# Side-chain swaps in a minibinder against a pyridoxamine 5'-phosphate oxidase N-terminal domain-containing protein

The target is a bacterial pyridoxamine 5'-phosphate oxidase N-terminal domain-containing protein.

Target sequence: MGYHLGMEPWVQALLGSARRGALATLSPDGRPQAVPVCFALCEGAVVTPIDEKPKSGRPLGRLRNIARNPRVCLLVDHWDEDWSALAWVRVEGSARVLARGDAHPAALAALREKYPQYRTMALEERPLIVIDAEHIVAWRAVP

Starting binder sequence: DLLEELLDLVRRNSAAVYVLARAAAQQFGVDIPPDFDPNSPADVAAFREILRSQPESVIQEAYDLLFLDDEELERRRRAQ

Every structure and every verdict on binding here is computed rather than measured.

## Serine 14 to threonine

Swapping serine 14 to threonine in the binder's second helix gives a variant that comes out behind in the prediction. Both residues hydrogen-bond to the backbone of target Val97, so the contacts do not explain the setback. The starting design remains the baseline, the best design so far.

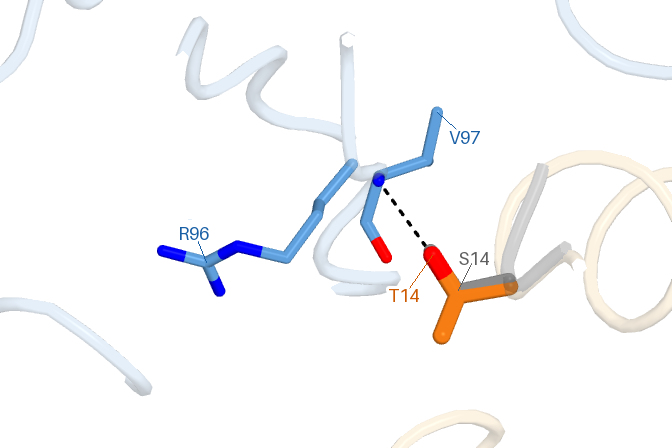
Serine 14 to threonine near target Arg96 and Val97, with the old side chain gray, the new one orange and the target's residues blue. Throughout, dashed lines are the polar contacts of just the one model drawn; the text counts only contacts that most of the models share.

## Tyrosine 18 to lysine

With tyrosine 18 changed to lysine, also in helix 2, the binder falls far behind in the prediction. The tyrosine rests against target Val97, Ala99 and Pro127, whereas the variant cannot be placed on the target with confidence. This nonpolar patch probably suits a broad ring better than a flexible, charged chain. Tyr18 stays.

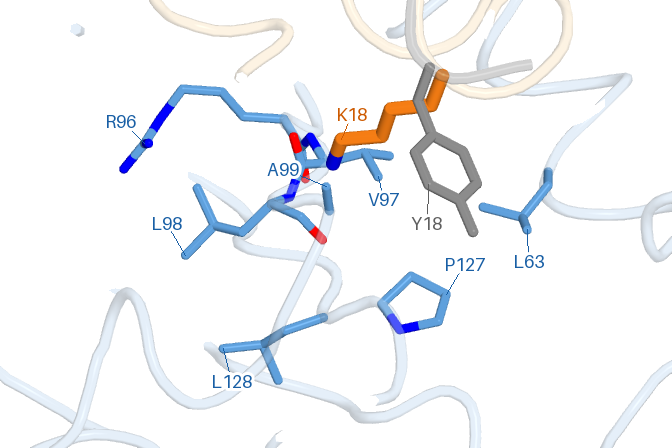
Tyrosine 18 to lysine, laid onto the earlier design's pose, among target residues including Leu63, Val97, Ala99 and Pro127.

## Glutamine 27 to glutamate

Glutamine 27 to glutamate, further along helix 2, comes out ahead in the prediction and enters the baseline. The glutamine only grazes target Gly57, the glutamate has no lasting contact, and binder Leu9 stops packing against target Arg68. A negative charge may suit this arginine-rich site, but no new contact accounts for the gain.

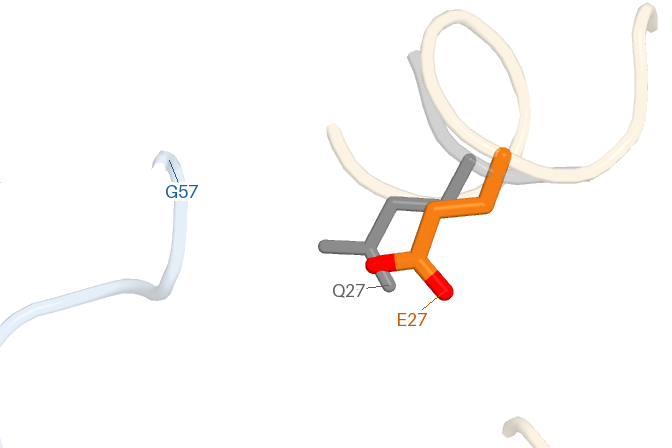
Glutamine 27 to glutamate beside target Gly57.

## Aspartate 69 to threonine

The swap of aspartate 69 to threonine, in the loop before helix 5, moves ahead in the prediction and is kept. Where the aspartate merely brushes target Pro28 and Arg64, the threonine packs against Pro28, plausibly because an uncharged, methyl-bearing side chain suits the proline ring.

Other contacts shift too. Binder Tyr18 reaches target Leu63, and target Arg100 gains a backbone hydrogen bond from binder Pro34 and packing from binder Asp37. Binder Asn13 loses its packing against target Pro70.

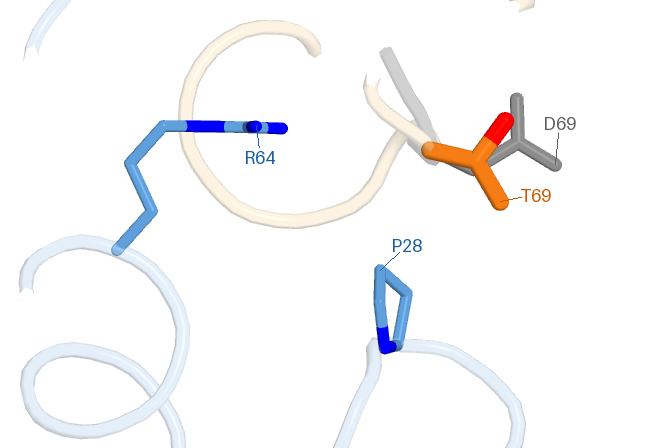
Aspartate 69 to threonine with target Pro28 and Arg64.

## Serine 14 to threonine, revisited

On the updated baseline, serine 14 to threonine comes out far behind in the prediction and is dropped. The hydrogen bond to target Val97 again survives, but binder Pro34 and Asp37 lose their hold on target Arg100. A small change in helix 2 may therefore affect how the following loop meets the target.

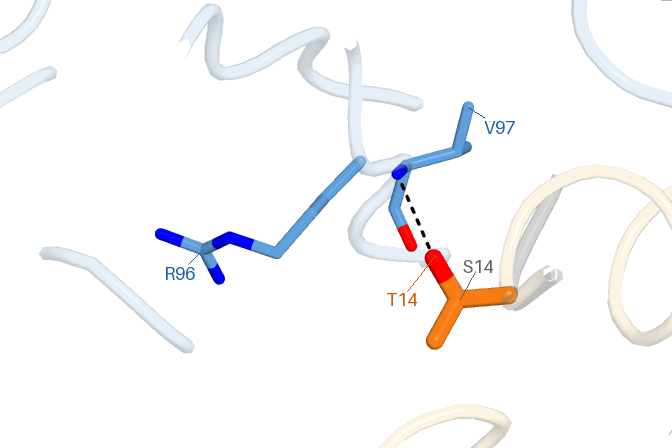
Serine 14 to threonine next to target Arg96 and Val97.

## Serine 14 to threonine, valine 17 to alanine, glutamine 26 to glutamate and glutamate 49 to alanine

Made together, these swaps come out ahead in the prediction, and all four join the baseline. Thr14 keeps the hydrogen bond to target Val97 and now also packs against it, while binder Asn39 gains packing on target Leu98. Glu26 skims target Gly57, where the glutamine had no persistent contact. Position 17 in helix 2 and position 49 in helix 3 have none before or after.

Since threonine alone falls behind twice, its effect seems to depend on its surroundings. The smaller Ala17, one helical turn away, might make room for it, but no variant isolates that pairing.

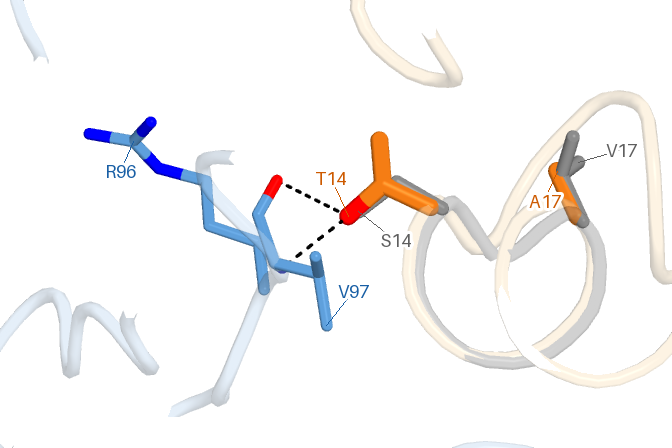
Serine 14 to threonine and valine 17 to alanine, with target Arg96 and Val97.

## Arginine 22 to histidine

Arginine 22 to histidine, in helix 2, leaves the binder far behind in the prediction. The arginine has no steady partner on the target, and the histidine only just reaches target Gly57. Elsewhere, binder Asn39 slips off target Leu98. These changes say little about so large a loss, and Arg22 is retained.

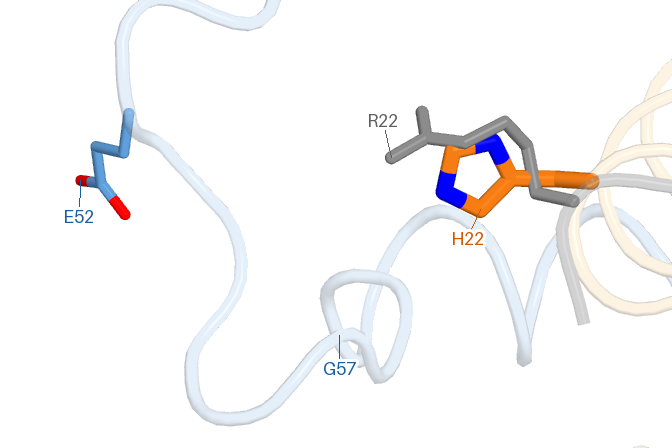
Arginine 22 to histidine near target Glu52 and Gly57.

## Aspartate 35 to proline

The variant carrying aspartate 35 to proline, in the loop after helix 2, lands far behind in the prediction and is discarded. The backbone hydrogen bond from Asp35 to target Arg100 disappears, as does the packing of binder Asp37 on Arg100 and of binder Asn39 on target Leu98. The loop probably needs a particular shape, which aspartate supports and proline does not.

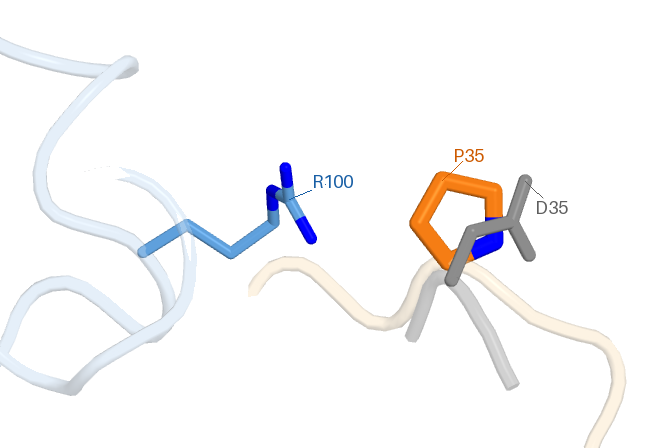
Aspartate 35 to proline beside target Arg100.

## Glutamate 4 to glutamine

Glutamate 4 to glutamine comes out about level in the prediction. Neither side chain at this helix 1 position engages the target, which fits the apparent indifference to its charge. The baseline keeps Glu4.

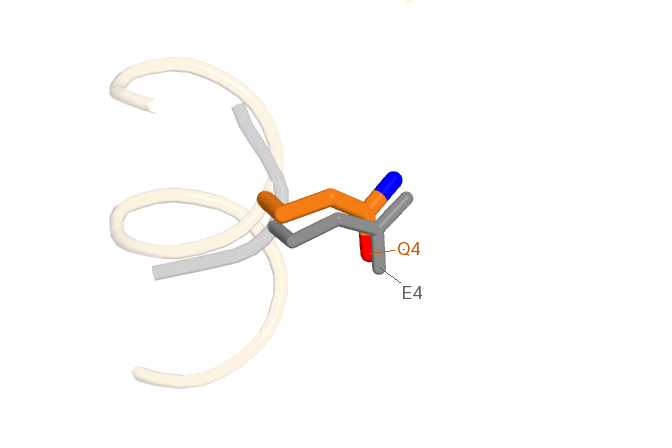
Glutamate 4 to glutamine, with no target residue close enough to be drawn.

## Valine 30 to isoleucine, proline 38 to alanine, asparagine 39 to aspartate and leucine 73 to alanine

This combination comes out far behind in the prediction and is set aside. In the loop after helix 2, position 30 stays out of contact and Ala38 loses the proline's packing on target Ala99. Asn39 hydrogen-bonds to the backbone of target Val97 and Ala99 and packs against Leu98, and Asp39 trades all this for a salt bridge with target Arg96. In helix 5, Ala73 loses the leucine's faint touch on target Arg64.

Binder Asp37 also leaves target Arg100, and binder Leu65 and Leu68 lose their backbone hydrogen bonds to Arg64. New contacts, binder Leu9 on target Arg68 and a salt bridge from binder Asp70 to target Arg58, apparently cannot compensate. No single swap can be blamed.

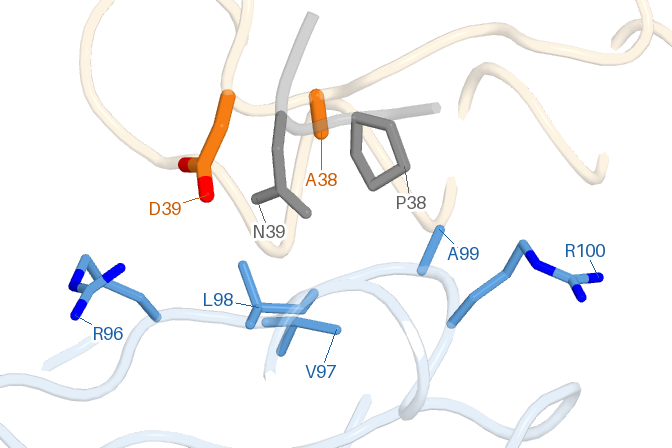
Asparagine 39 to aspartate and proline 38 to alanine along target Arg96 to Arg100.

## Arginine 22 to tyrosine

Changing arginine 22 to tyrosine also puts the binder far behind in the prediction, this time without a reliable docked position. Two different rings have now fared poorly in place of an arginine with no stable target contact. Its flexibility or charge may matter indirectly, though the contacts cannot show how. Arg22 stays.

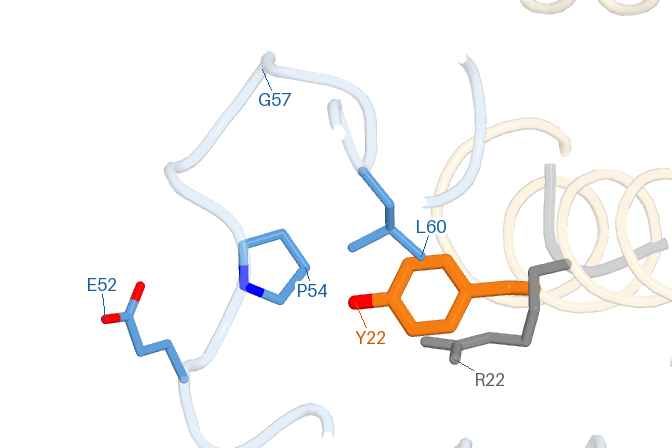
Arginine 22 to tyrosine near target Glu52, Pro54, Gly57 and Leu60.

## Asparagine 13 to aspartate, aspartate 35 to serine, aspartate 37 to serine and asparagine 39 to aspartate

These loop swaps jointly come out far behind in the prediction, and none is kept. Asn13 hydrogen-bonds to the backbone of target Ile66 and Ala67, which Asp13 hardly reaches. Asp39 likewise only skims target Val97 through Arg100. Ser35 loses the backbone hydrogen bond to Arg100, although Ser37 keeps its packing there and adds a bond to that residue's backbone.

An asparagine amide can donate hydrogen bonds to backbone carbonyls, and a charged aspartate cannot. That could explain the losses at binder positions 13 and 39, but neither swap is tested alone.

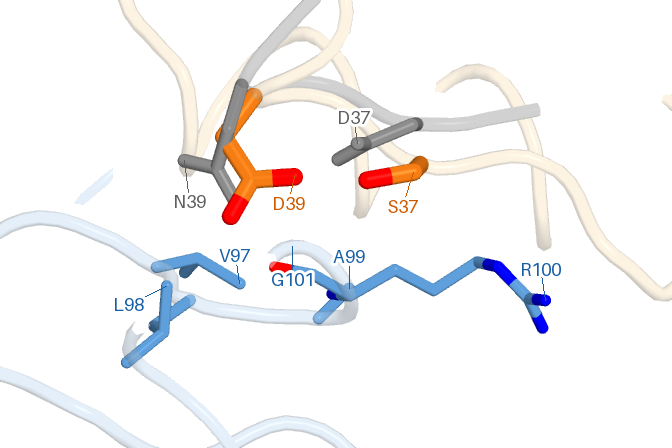
Asparagine 39 to aspartate and aspartate 37 to serine beside target Val97 to Gly101.

## Leucine 9 to tryptophan, proline 34 to aspartate, aspartate 35 to asparagine and phenylalanine 67 to isoleucine

The resulting variant trails far behind in the prediction and is not carried forward. In the baseline, Leu9 in helix 1 grazes target Ala67 and Arg68, and Phe67 in helix 4 packs against Arg68. In the loop, Pro34 lightly touches target Arg100 and Asp35 bonds to it through the backbone. The variant has no trustworthy placement, so added bulk, an altered loop and the lost ring all remain possible causes.

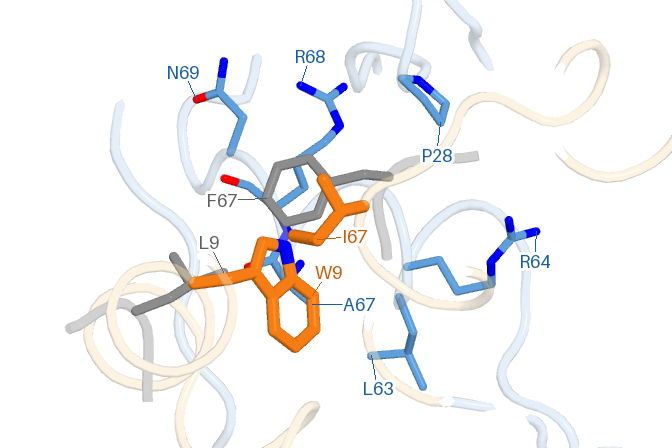
Leucine 9 to tryptophan and phenylalanine 67 to isoleucine, laid onto the earlier design's pose, near target residues including Arg64, Ala67 and Arg68.

## Leucine 66 to tyrosine

Leucine 66 to tyrosine, in helix 4, comes out far behind in the prediction, so the leucine remains. Both make only glancing contacts, the leucine with target Pro28, Ala67 and Arg68 and the tyrosine with Arg64 and Arg68.

The larger changes lie nearby. Binder Leu65 and Leu68 lose their backbone hydrogen bonds to target Arg64, while binder Leu65, Asp70 and Leu73 pick up target Arg58. Binder Asn39 also leaves target Leu98. The bulkier ring seems to displace this end of the binder, and contacts with Arg58 again appear a poor exchange for those with Arg64.

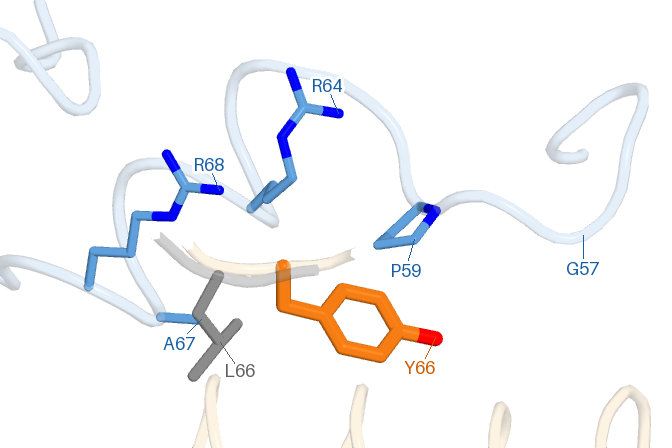
Leucine 66 to tyrosine among target Gly57, Pro59, Arg64, Ala67 and Arg68.

## Leucine 2 to lysine, phenylalanine 28 to tryptophan, phenylalanine 67 to histidine and arginine 76 to lysine

Together these swaps come out ahead in the prediction and form the new baseline. His67 preserves the phenylalanine's packing against target Arg68 and adds a hydrogen bond to it, as a flat ring with a nitrogen acceptor can. Binder Arg77 also gains packing on target Arg58. Positions 2, 28 and 76, in helices 1, 2 and 5, have no sustained target contact before or after. His67 offers the most visible explanation, but the credit belongs to the group.

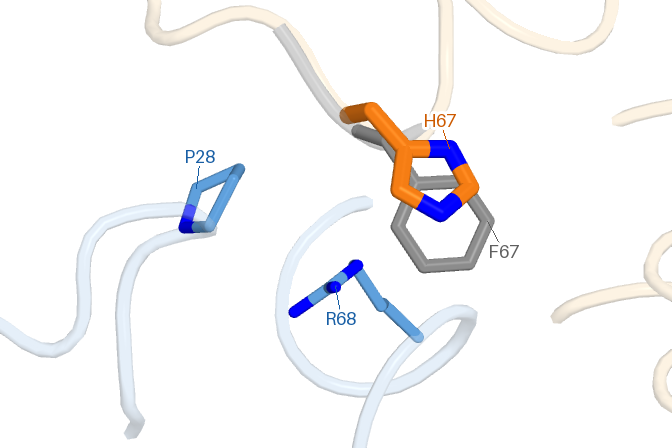
Phenylalanine 67 to histidine with target Pro28 and Arg68.

## Arginine 77 to isoleucine

With arginine 77 swapped to isoleucine in helix 5, the variant is roughly even with the baseline in the prediction. Isoleucine keeps the packing against target Arg58 and removes a close approach of two positive charges. That repulsion seems to cost little, and Arg77 is left in place.

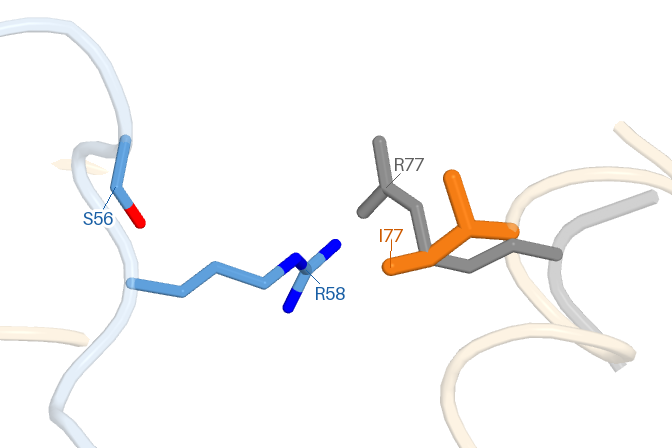
Arginine 77 to isoleucine beside target Ser56 and Arg58.

## Alanine 16 to serine, glutamate 27 to isoleucine, aspartate 35 to glutamate and proline 38 to serine

This set falls far behind in the prediction, leaving the baseline unchanged. In helix 2, Ser16 keeps the alanine's packing on target Ala67 and adds a hydrogen bond to its backbone. However, Ile27 loses the glutamate's light contact with target Gly57 and Arg58, and binder Val19 leaves target Pro59. In the loop, Glu35 loses the backbone bond to target Arg100, and Ser38 only brushes target Val97 and Ala99, where the proline packed against Ala99. These losses presumably outweigh the new bond, though their shares cannot be separated.

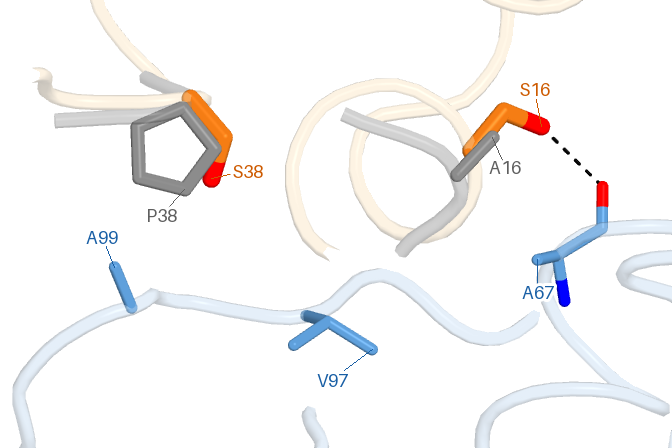
Proline 38 to serine and alanine 16 to serine with target Ala67, Val97 and Ala99.

## The final design and what the target wants

The best design comes out far ahead of the start in the prediction, with a confidently modelled interface. It carries Lys2, Thr14, Ala17, Glu26, Glu27, Trp28, Ala49, His67, Thr69 and Lys76.

Final sequence: DKLEELLDLVRRNTAAAYVLARAAAEEWGVDIPPDFDPNSPADVAAFRAILRSQPESVIQEAYDLLHLTDEELERKRRAQ

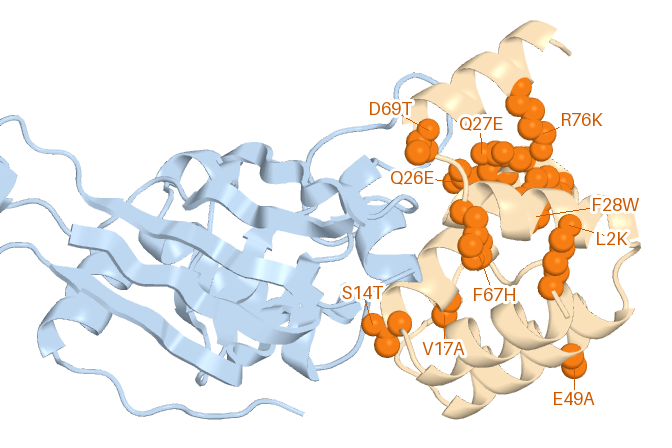
The whole final complex, with the target pale blue, the binder pale orange and the side chains that differ from the start as orange spheres.

The predictions favor a nonpolar center on binder helix 2. Small Ala15 and Ala16 sit against target Ala67, Val19 meets target Pro59, Leu63 and Ala67, and the ring of Tyr18 covers target Leu63, Val97 and Pro127. Around them, neutral polar side chains bond to the target's backbone: Asn13 to Ile66 and Ala67, Thr14 to Val97, and Asn39 to Val97 and Ala99. Threonine at 14 is favored only alongside its companion swaps.

The binder loop from Pro34 to Asn39 fares best unaltered, lying along target Leu98 to Arg100. Every variant that replaces Asp35, Pro38 or Asn39 falls far behind in the prediction, although only Asp35 is changed alone.

At the other side of the site, target Arg64 takes backbone hydrogen bonds from binder Leu65 and Leu68 and a salt bridge from Asp70, while binder Glu71 pairs with target Arg31. The models favor a ring at binder position 67 against target Arg68, threonine at 69, which finally rests on target Asp29, and glutamate at 27.

The predictions argue against lysine at 18, rings at 22, tyrosine at 66 and, less directly, aspartate at 13 or 39. They give no reward for new salt bridges that come at the expense of these backbone hydrogen bonds.